The target was a thiamine-binding protein domain-containing protein from Bacteroidota.

Target sequence: MKNYVNVALQVLPQSKTKEAYDLVDDAIQVIQESGMKYQVCPFETVLEGPYDEIMNVVKKVQETCFNKGAEELMVYIKIQIRKDSKVTIDDKMKKYK

Starting antibody Fv, numbered sequentially along each chain: VH: QVQLQQSGAELARPGASVKLSCKATGYSFRRSSMQWVKQRPGQGMEWIGAIAPGLDETRYTQKFKGKATLTADKSSSTAFMQLRSLASEDSAVYYCARIDFPRNSGPKIYWGQGTTLTVSS VL: QAVVTQESALTTSPGETVTLTCRSSTGAVADYYLANWVQEKPDHLFTGLIGGTSYRIPGVPARFSGSLIGDKAALTITGAQTEDEAIYFCALRRGGLTVFGGGTKLTVL

The predicted pose of the binder on its target:
């Protein structure tokens, strides 16, 4: 699936050895390293781009959190897809700029 | 306030290995990502790979897998690139670079001064 | 792996507007890539100009702007100056990997 979408991602990690905020910072860095367009928000990070590439980043976020010491993750995903057009952060935000 | 200081020029023989360094100052090295780039005269720029020390993660362009190894020392805020099995095509200037994506502004790009590697027979 | 294509050379004059372009072999830049623009001056002096396709890096003169034109990324120099004579590289970023174009040599006469 190559549709150009917005995906909101929230990760709530649990760990006996790592603080949750440290693991969330690791998750954000995975997104930053991916080269996807994104915006960090108070509850979630919104990613923008082709669906399959975003979902690969989402998978890598989960894997990284486990590798860095998470024992359990709650992962919340919201997706906006249009059949024949793009979904962009800029279209949603331009009137507030 | 970010500075990237690269190690000095290297002269090497074919088949040898070399380790190049890139020291970052004025910046959080743990959350940084250090990019490595090769430039040969007339051949443009080639992205080699990146290291994210806080994630213990490296990435490479396929061409450089097996040729380049990226490491970092968090205590000295220094990134390293080792090149193995040197050949004449490895003669180039090598740059470290960082691209930041600040929350509320455009990305920032910082370049080291480059390290010249000459491989001669 | 994508091939990133730039004009090999362009010539302009002081005060003119010139546009450099950057194309990917694997799709429209807007759909798949973030574009970065880097200036190389003599003695390997690299300066980042544009990141994230359109964001001018702080300290870069306002005459430099980044945009999308059709399927391509574009660097526009509005009112070129003689010191703008340089090589300009486009770097397209996708999936955590970066691919450089071959560079455009800009001559300002």
């Amino acid at each position: 699936m190559k549709n150009y979408v917005n995906v909101a991602l929230q990760v709530l990690p649990q760990s006996k050895t790592k603080e949750a905020y440290d693991l969330v910072d690791d998750a954000i860095q995975v997104i930053q390293e991916s080269g996807m367009k994104y915006q960090v928000c108070p509850f979630e990070t919104v990613l923008e781009g082709p669906y399959d590439e975003i979902m690969n980043v989402v998978k890598k976020v989960q894997e990284t959190c486990f590798n860095k010491g998470a024992e359990e993750l709650m992962v919340y995903i919201k997706i906006q897809i249009r059949k024949d057009s793009k979904v962009t952060i800029d279209d949603k935000m331009k009137k507030y700029k | 306030q970010v500075q990237l200081q690269q190690s000095g020029a290297e002269l090497a023989r074919p088949g040898a290995s070399v380790k190049l360094s890139c020291k970052a100052t004025g910046y959080s090295f743990r959350r940084s990502s250090m990019q490595w780039v090769k430039q040969r005269p007339g051949q443009g720029m080639e992205w080699i790979g990146a290291i994210a020390p806080g994630l213990d993660e490296t990435r490479y362009t396929q061409k450089f897998k097996g040729k380049a190894t990226l490491t970092a020392d968090k205590s000295s805020s220094t990134a390293f690139m080792q090149l193995r099995s040197l050949a004449s095509e490895d003669s180039a200037v090598y740059y470290c670079a960082r691209i930041d994506f600040p929350r509320n502004s455009g990305p920032k790009i910082y370049w080291g001064q480059g390290t010249t590697l000459t491989v001669s027979s | 792996q994508a091939v990133v294509t730039q004009e090999s050379a362009l010539t302009t004059s002081p005060g003119e507007t010139v546009t450099l372009t950057c194309r990917s072999s694997t799709g429209a830049v807007a759909d798949y890539y973030l574009a970065n623009w880097v200036q190389e001056k003599p003695d390997h002096l690299f300066t980042g100009l544009i990141g994230g396709t359109s964001y001018r890096i702080p300290g870069v003169p306002a005459r430099f702007s980044g945009s999308l034109i059709g399927d391509k990324a574009a660097l526009t120099i509005t009112g070129a100056q003689t010191e703008d004579e340089a090589i300009y590289f486009c770097a397209l970023r996708r999936g955590g990997l970066t691919v450089f174009g071959g560079g455009t040599k800009l001559t300002v006469l």

Every structure and outcome described here was computed, and none was measured.

The first candidate combined VH R31T with VL G95P, and predicted binding was far weaker. VH R31 had rested against target D25 and D26, forming a salt bridge with D26 and a hydrogen bond with Q29. VL G95 had shared a backbone hydrogen bond with target S34. No reliable pose emerged, and either swap could have been responsible: threonine lacks arginine's charge and reach, while proline constrains the backbone.

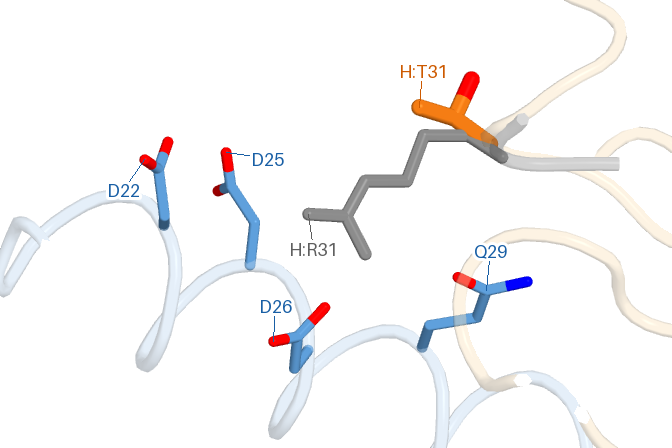
VH R31T near target D22, D25, D26 and Q29, with the old side chain gray, the new one orange and target residues blue. Throughout, dashed lines are the polar contacts of just the one model drawn; the text follows the consensus of the predictions, so the two can differ.

With VH R30Y and VH S32R, predicted affinity fell. The tyrosine only grazed the target, like the arginine before it. VH position 32 lost its backbone hydrogen bond to target Q29, perhaps because the larger side chain shifted the loop. A new bond from VH R31 to the backbone of target D22 apparently did not compensate.

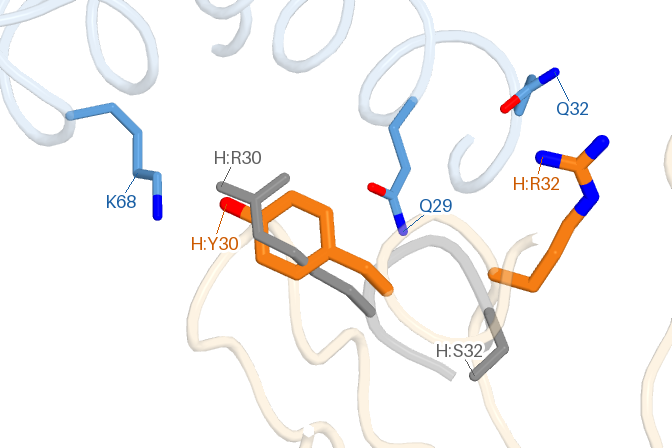
VH S32R and R30Y beside target Q29, Q32 and K68.

Pairing VH L55S with VH E57D was predicted to diminish binding sharply. The leucine had packed against target D26, Q29 and V30, and the glutamate had formed a salt bridge with target K60. The candidate could not be placed with confidence. Lost hydrophobic surface, a shorter reach toward the lysine, or both may explain this.

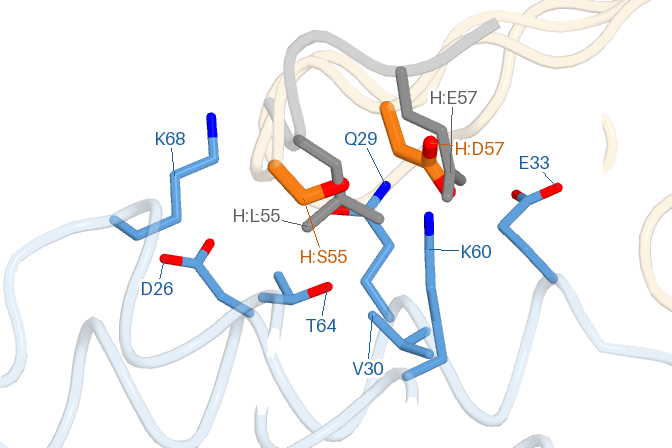
VH L55S and E57D with target residues including D26, Q29, V30 and K60.

VH R30Y returned alongside VL R93Y, leaving predicted binding about unchanged. VL Y93 kept the arginine's hydrogen bond to the backbone of target E33 and added packing against E33 and G35. Elsewhere, VH R31 and R103 gained contacts while VH S32 and VL G96 lost backbone bonds, so the effects may have cancelled. Neither swap was kept.

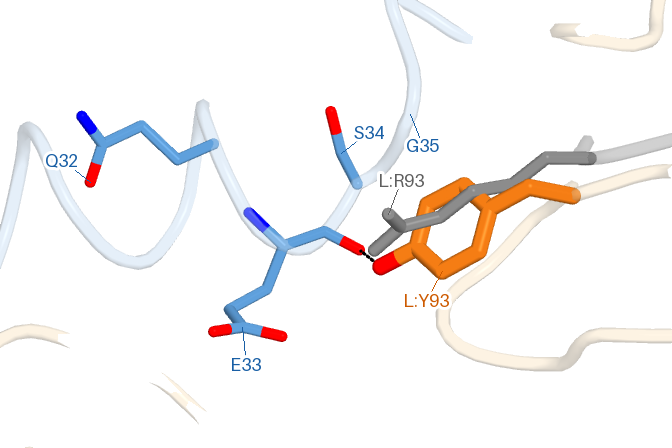
VL R93Y beside target Q32, E33, S34 and G35.

A candidate carrying VH S33H and VL R94K was predicted to bind much worse. The serine had hydrogen-bonded to target E33, and the arginine had formed a salt bridge with target E53. Since lysine preserves the charge, crowding by histidine was a plausible cause, but there was no trustworthy pose to check.

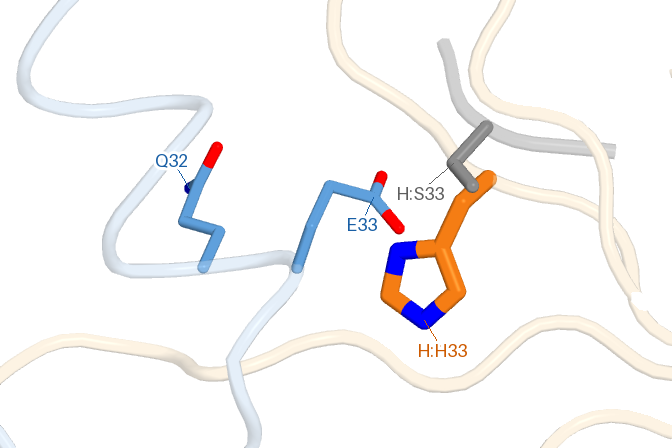
VH S33H near target Q32 and E33.

Predicted affinity for VH R31M with VH L55V fell steeply, and the binding geometry was left uncertain. Methionine could not reproduce the salt bridge to target D26, and valine offered less reach toward target Q29 and V30. Their effects could not be separated.

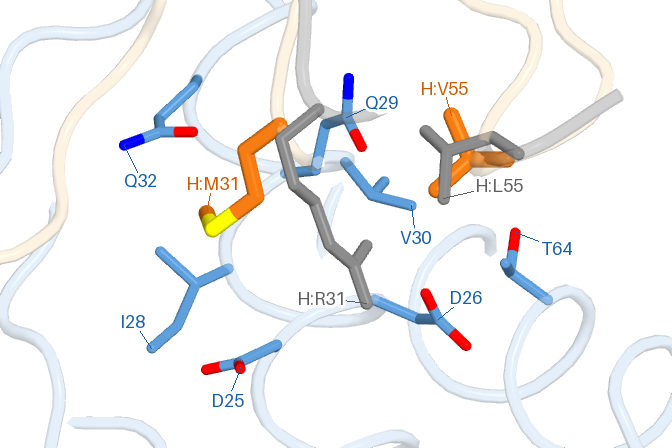
VH L55V and R31M with target residues including D25, D26, Q29 and V30.

On its own, VH L55A was far inferior by the score. Trimming this one side chain was enough to leave the complex without a dependable pose. Leucine's packing against target D26, Q29 and V30 therefore appeared to be a hydrophobic anchor within a largely polar interface.

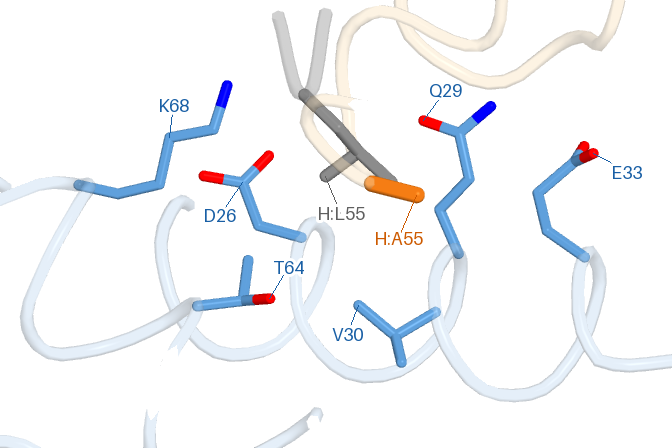
VH L55A with nearby target residues, among them D26, Q29 and V30.

The single swap VH G54L was predicted to diminish binding. The backbone hydrogen bond to target K68 survived, so the contacts did not explain the loss. The loop may need a backbone shape that glycine adopts more easily.

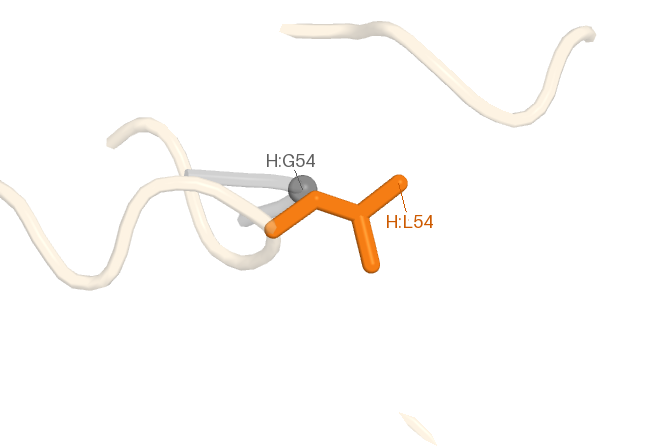
VH G54L, with no target residue close enough to be drawn.

VL R94Q made little difference to predicted affinity. The salt bridge with target E53 gave way to glancing contact with S34 and E53, suggesting that this charge pair contributed little. Salt bridges often barely repay the cost of taking their charges out of water. The starting design remained the best so far.

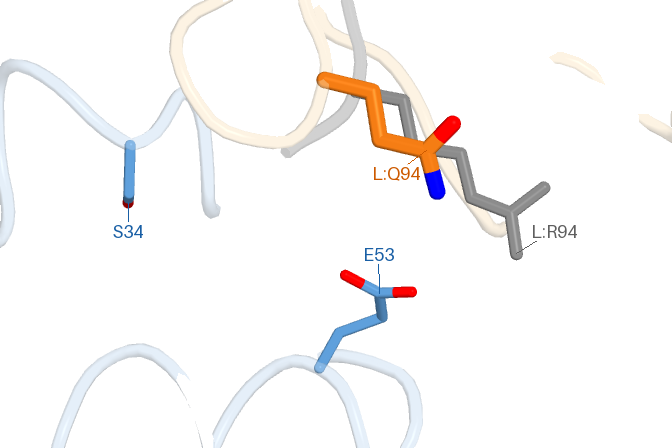
VL R94Q beside target S34 and E53.

Together, VH P53V and VL G95L were predicted to bind about as well as the best design so far, and were not retained. The valine only brushed target Q29, while the leucine preserved the backbone bond with target S34. VH R59 also came close to the like-charged target K60. VL position 95 seemed to have room for a side chain, with no net benefit in this pairing.

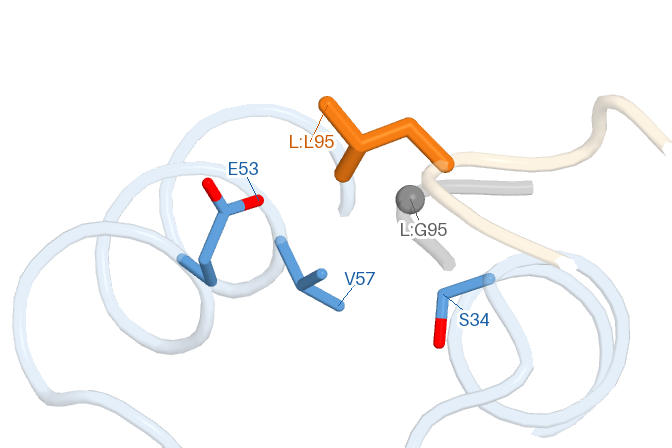
VL G95L near target S34, E53 and V57.

With VL R93W, predicted binding was weaker. Tryptophan lost the hydrogen bond to the backbone of target E33 and scarcely reached G35. VH F101 and N104 gained contacts, but VH R59 again approached target K60. Because tyrosine had kept the bond in a neutral candidate, the trouble probably lay in tryptophan's size or bonding geometry more than in its aromatic character.

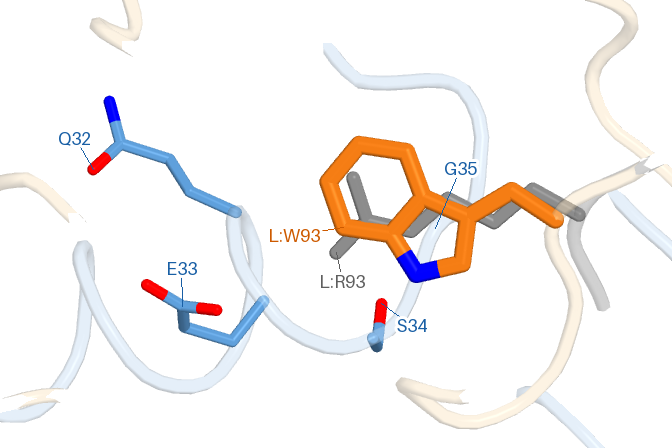
VL R93W beside target Q32, E33, S34 and G35.

The combination of VH P102L and VL G96R was predicted to boost binding, and it became the best design so far. VH L102 lightly touched target Q32 and Y38, where proline had made no steady contact, and neighbouring VH R103 gained packing against Y38. The backbone bond to target Q29 passed from VH S32 to VH R30. Meanwhile, VL positions 95 and 96 lost their bonds to target S34, and like charges drew close: VL R96 to target K60, and VH D100 to target E33. These mixed changes did not clearly explain the gain, and neither swap could be credited alone.

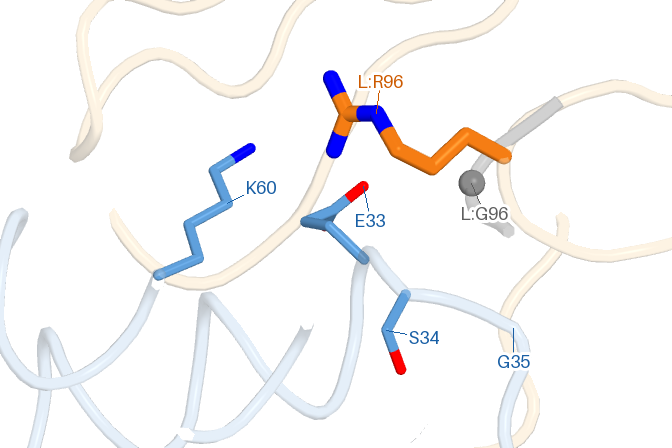
VL G96R near target E33, S34, G35 and K60.

On that background came VH R103G, and predicted affinity rose. Arginine had lain against target I28, Y38 and V40. Glycine gave up that packing but kept the backbone hydrogen bond to Y38, while VH N104 gained packing against target Q39. A smaller, more flexible residue may have let CDR-H3 settle along this target strand. The swap was carried forward.

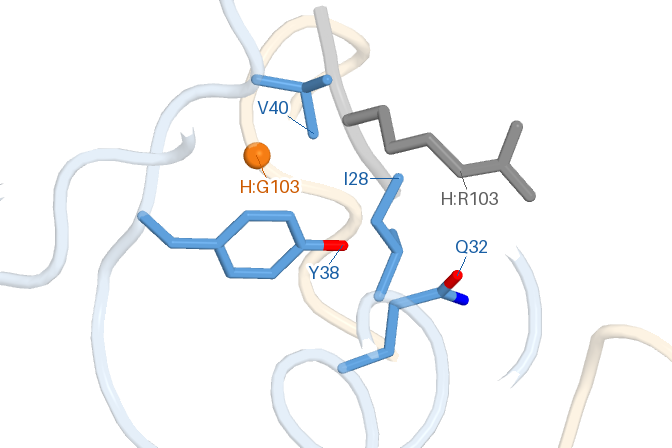
VH R103G beside target I28, Q32, Y38 and V40.

Adding VH L55Q and VH N104M made predicted binding much weaker. The leucine had contacted target Q29 and V30, while the asparagine had packed against target Q39 and V40 and bonded to the V40 backbone. No convincing pose was found. The result fitted the earlier sensitivity of VH L55, although losing asparagine's polar group may also have mattered.

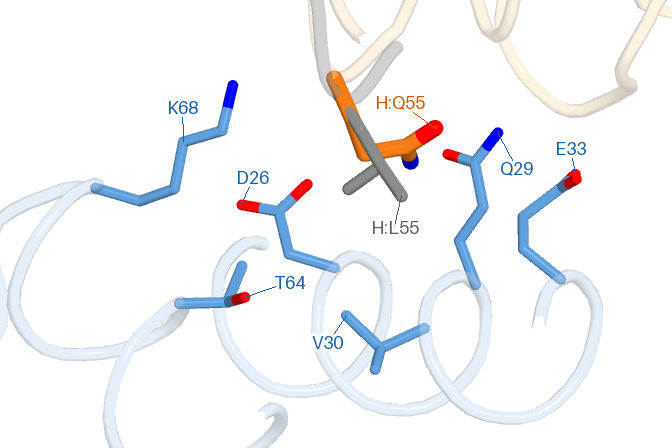
VH L55Q, laid onto the earlier design's pose, near target residues including D26, Q29 and V30.

The VH A52N candidate was predicted to bind worse than the best design so far. Asparagine retained alanine's packing against target E33 and added hydrogen bonds to Q29 and E33, and VH R31 gained contacts too. However, VH D56 lost its salt bridge with target K68, and VH R30 its backbone bond to target Q29. Fitting the larger residue may have cost more than the new bonds returned.

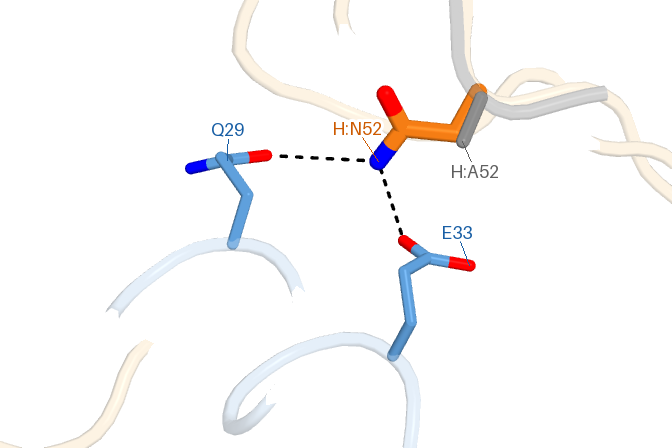
VH A52N beside target Q29 and E33.

VH A52F with VL A30E proved far inferior by the score. Phenylalanine still lay against target E33, but E33 lost both its hydrogen bond with VH S33 and its salt bridge with VH R59. VL position 30 made no steady contact before or after. Bulk at VH position 52 was thus the likelier cause, though it was not isolated here.

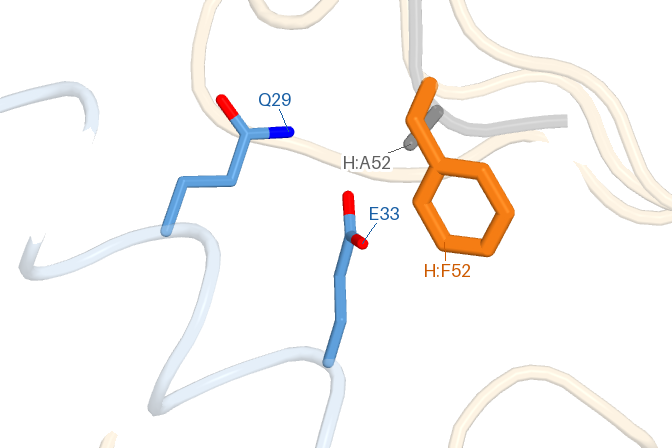
VH A52F beside target Q29 and E33.

When VH P107F was paired with VL G95L, predicted binding was stronger, and both swaps were kept. Where glycine had only skimmed the target, VL L95 restored the backbone bond with target S34 and packed against E53. VH position 107 had no lasting target contact as either residue, yet VH F101 gained packing against target Q32, possibly through a reshaped loop. Since VL G95L had earlier appeared in a neutral pair, the gain may have depended on its partner or on the changed background.

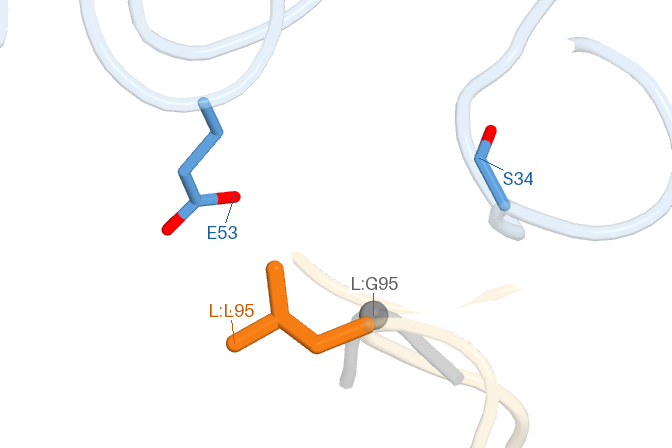
VL G95L near target S34 and E53.

The best design overall carried VH P102L, R103G and P107F with VL G95L and G96R. It was predicted to bind far better than the starting design, and its interface was modelled with confidence.

Final sequence: VH: QVQLQQSGAELARPGASVKLSCKATGYSFRRSSMQWVKQRPGQGMEWIGAIAPGLDETRYTQKFKGKATLTADKSSSTAFMQLRSLASEDSAVYYCARIDFLGNSGFKIYWGQGTTLTVSS VL: QAVVTQESALTTSPGETVTLTCRSSTGAVADYYLANWVQEKPDHLFTGLIGGTSYRIPGVPARFSGSLIGDKAALTITGAQTEDEAIYFCALRRLRLTVFGGGTKLTVL

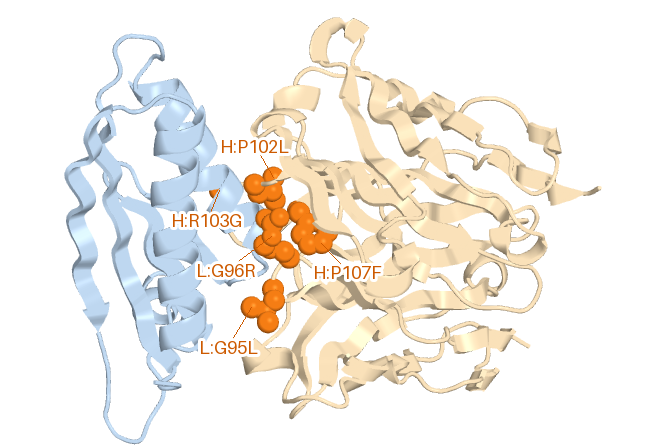
The whole final complex, with the target pale blue, the binder pale orange and side chains that differ from the start shown as orange spheres.

Against this target, the predictions favor keeping the VH residues that meet the helical surface. The clearest need was leucine at VH 55, against target D26, Q29 and V30, as every candidate replacing it fared far worse. Small residues were preferred nearby, with alanine at VH 52 and glycine at VH 54. Paired swaps gave less direct support for VH R31 at target D26, VH E57 at target K60, and VH S33 and R59 around target E33.

Along the target strand from Y38 to V40, the predictions favor a CDR-H3 that binds through its backbone, with glycine at VH 103. Near target S34, they favor backbone bonds from CDR-L3, which VL L95 and R96 both made in the final model. Those residues, like VH L102 and F107, were supported only in pairs. VL 93 appeared to need a side chain able to bond to the backbone of target E33, such as arginine or tyrosine, whereas the charge at VL 94 was dispensable. The changes to avoid are a shorter or polar residue at VH 55, added bulk at VH 52 or 54, and tryptophan at VL 93.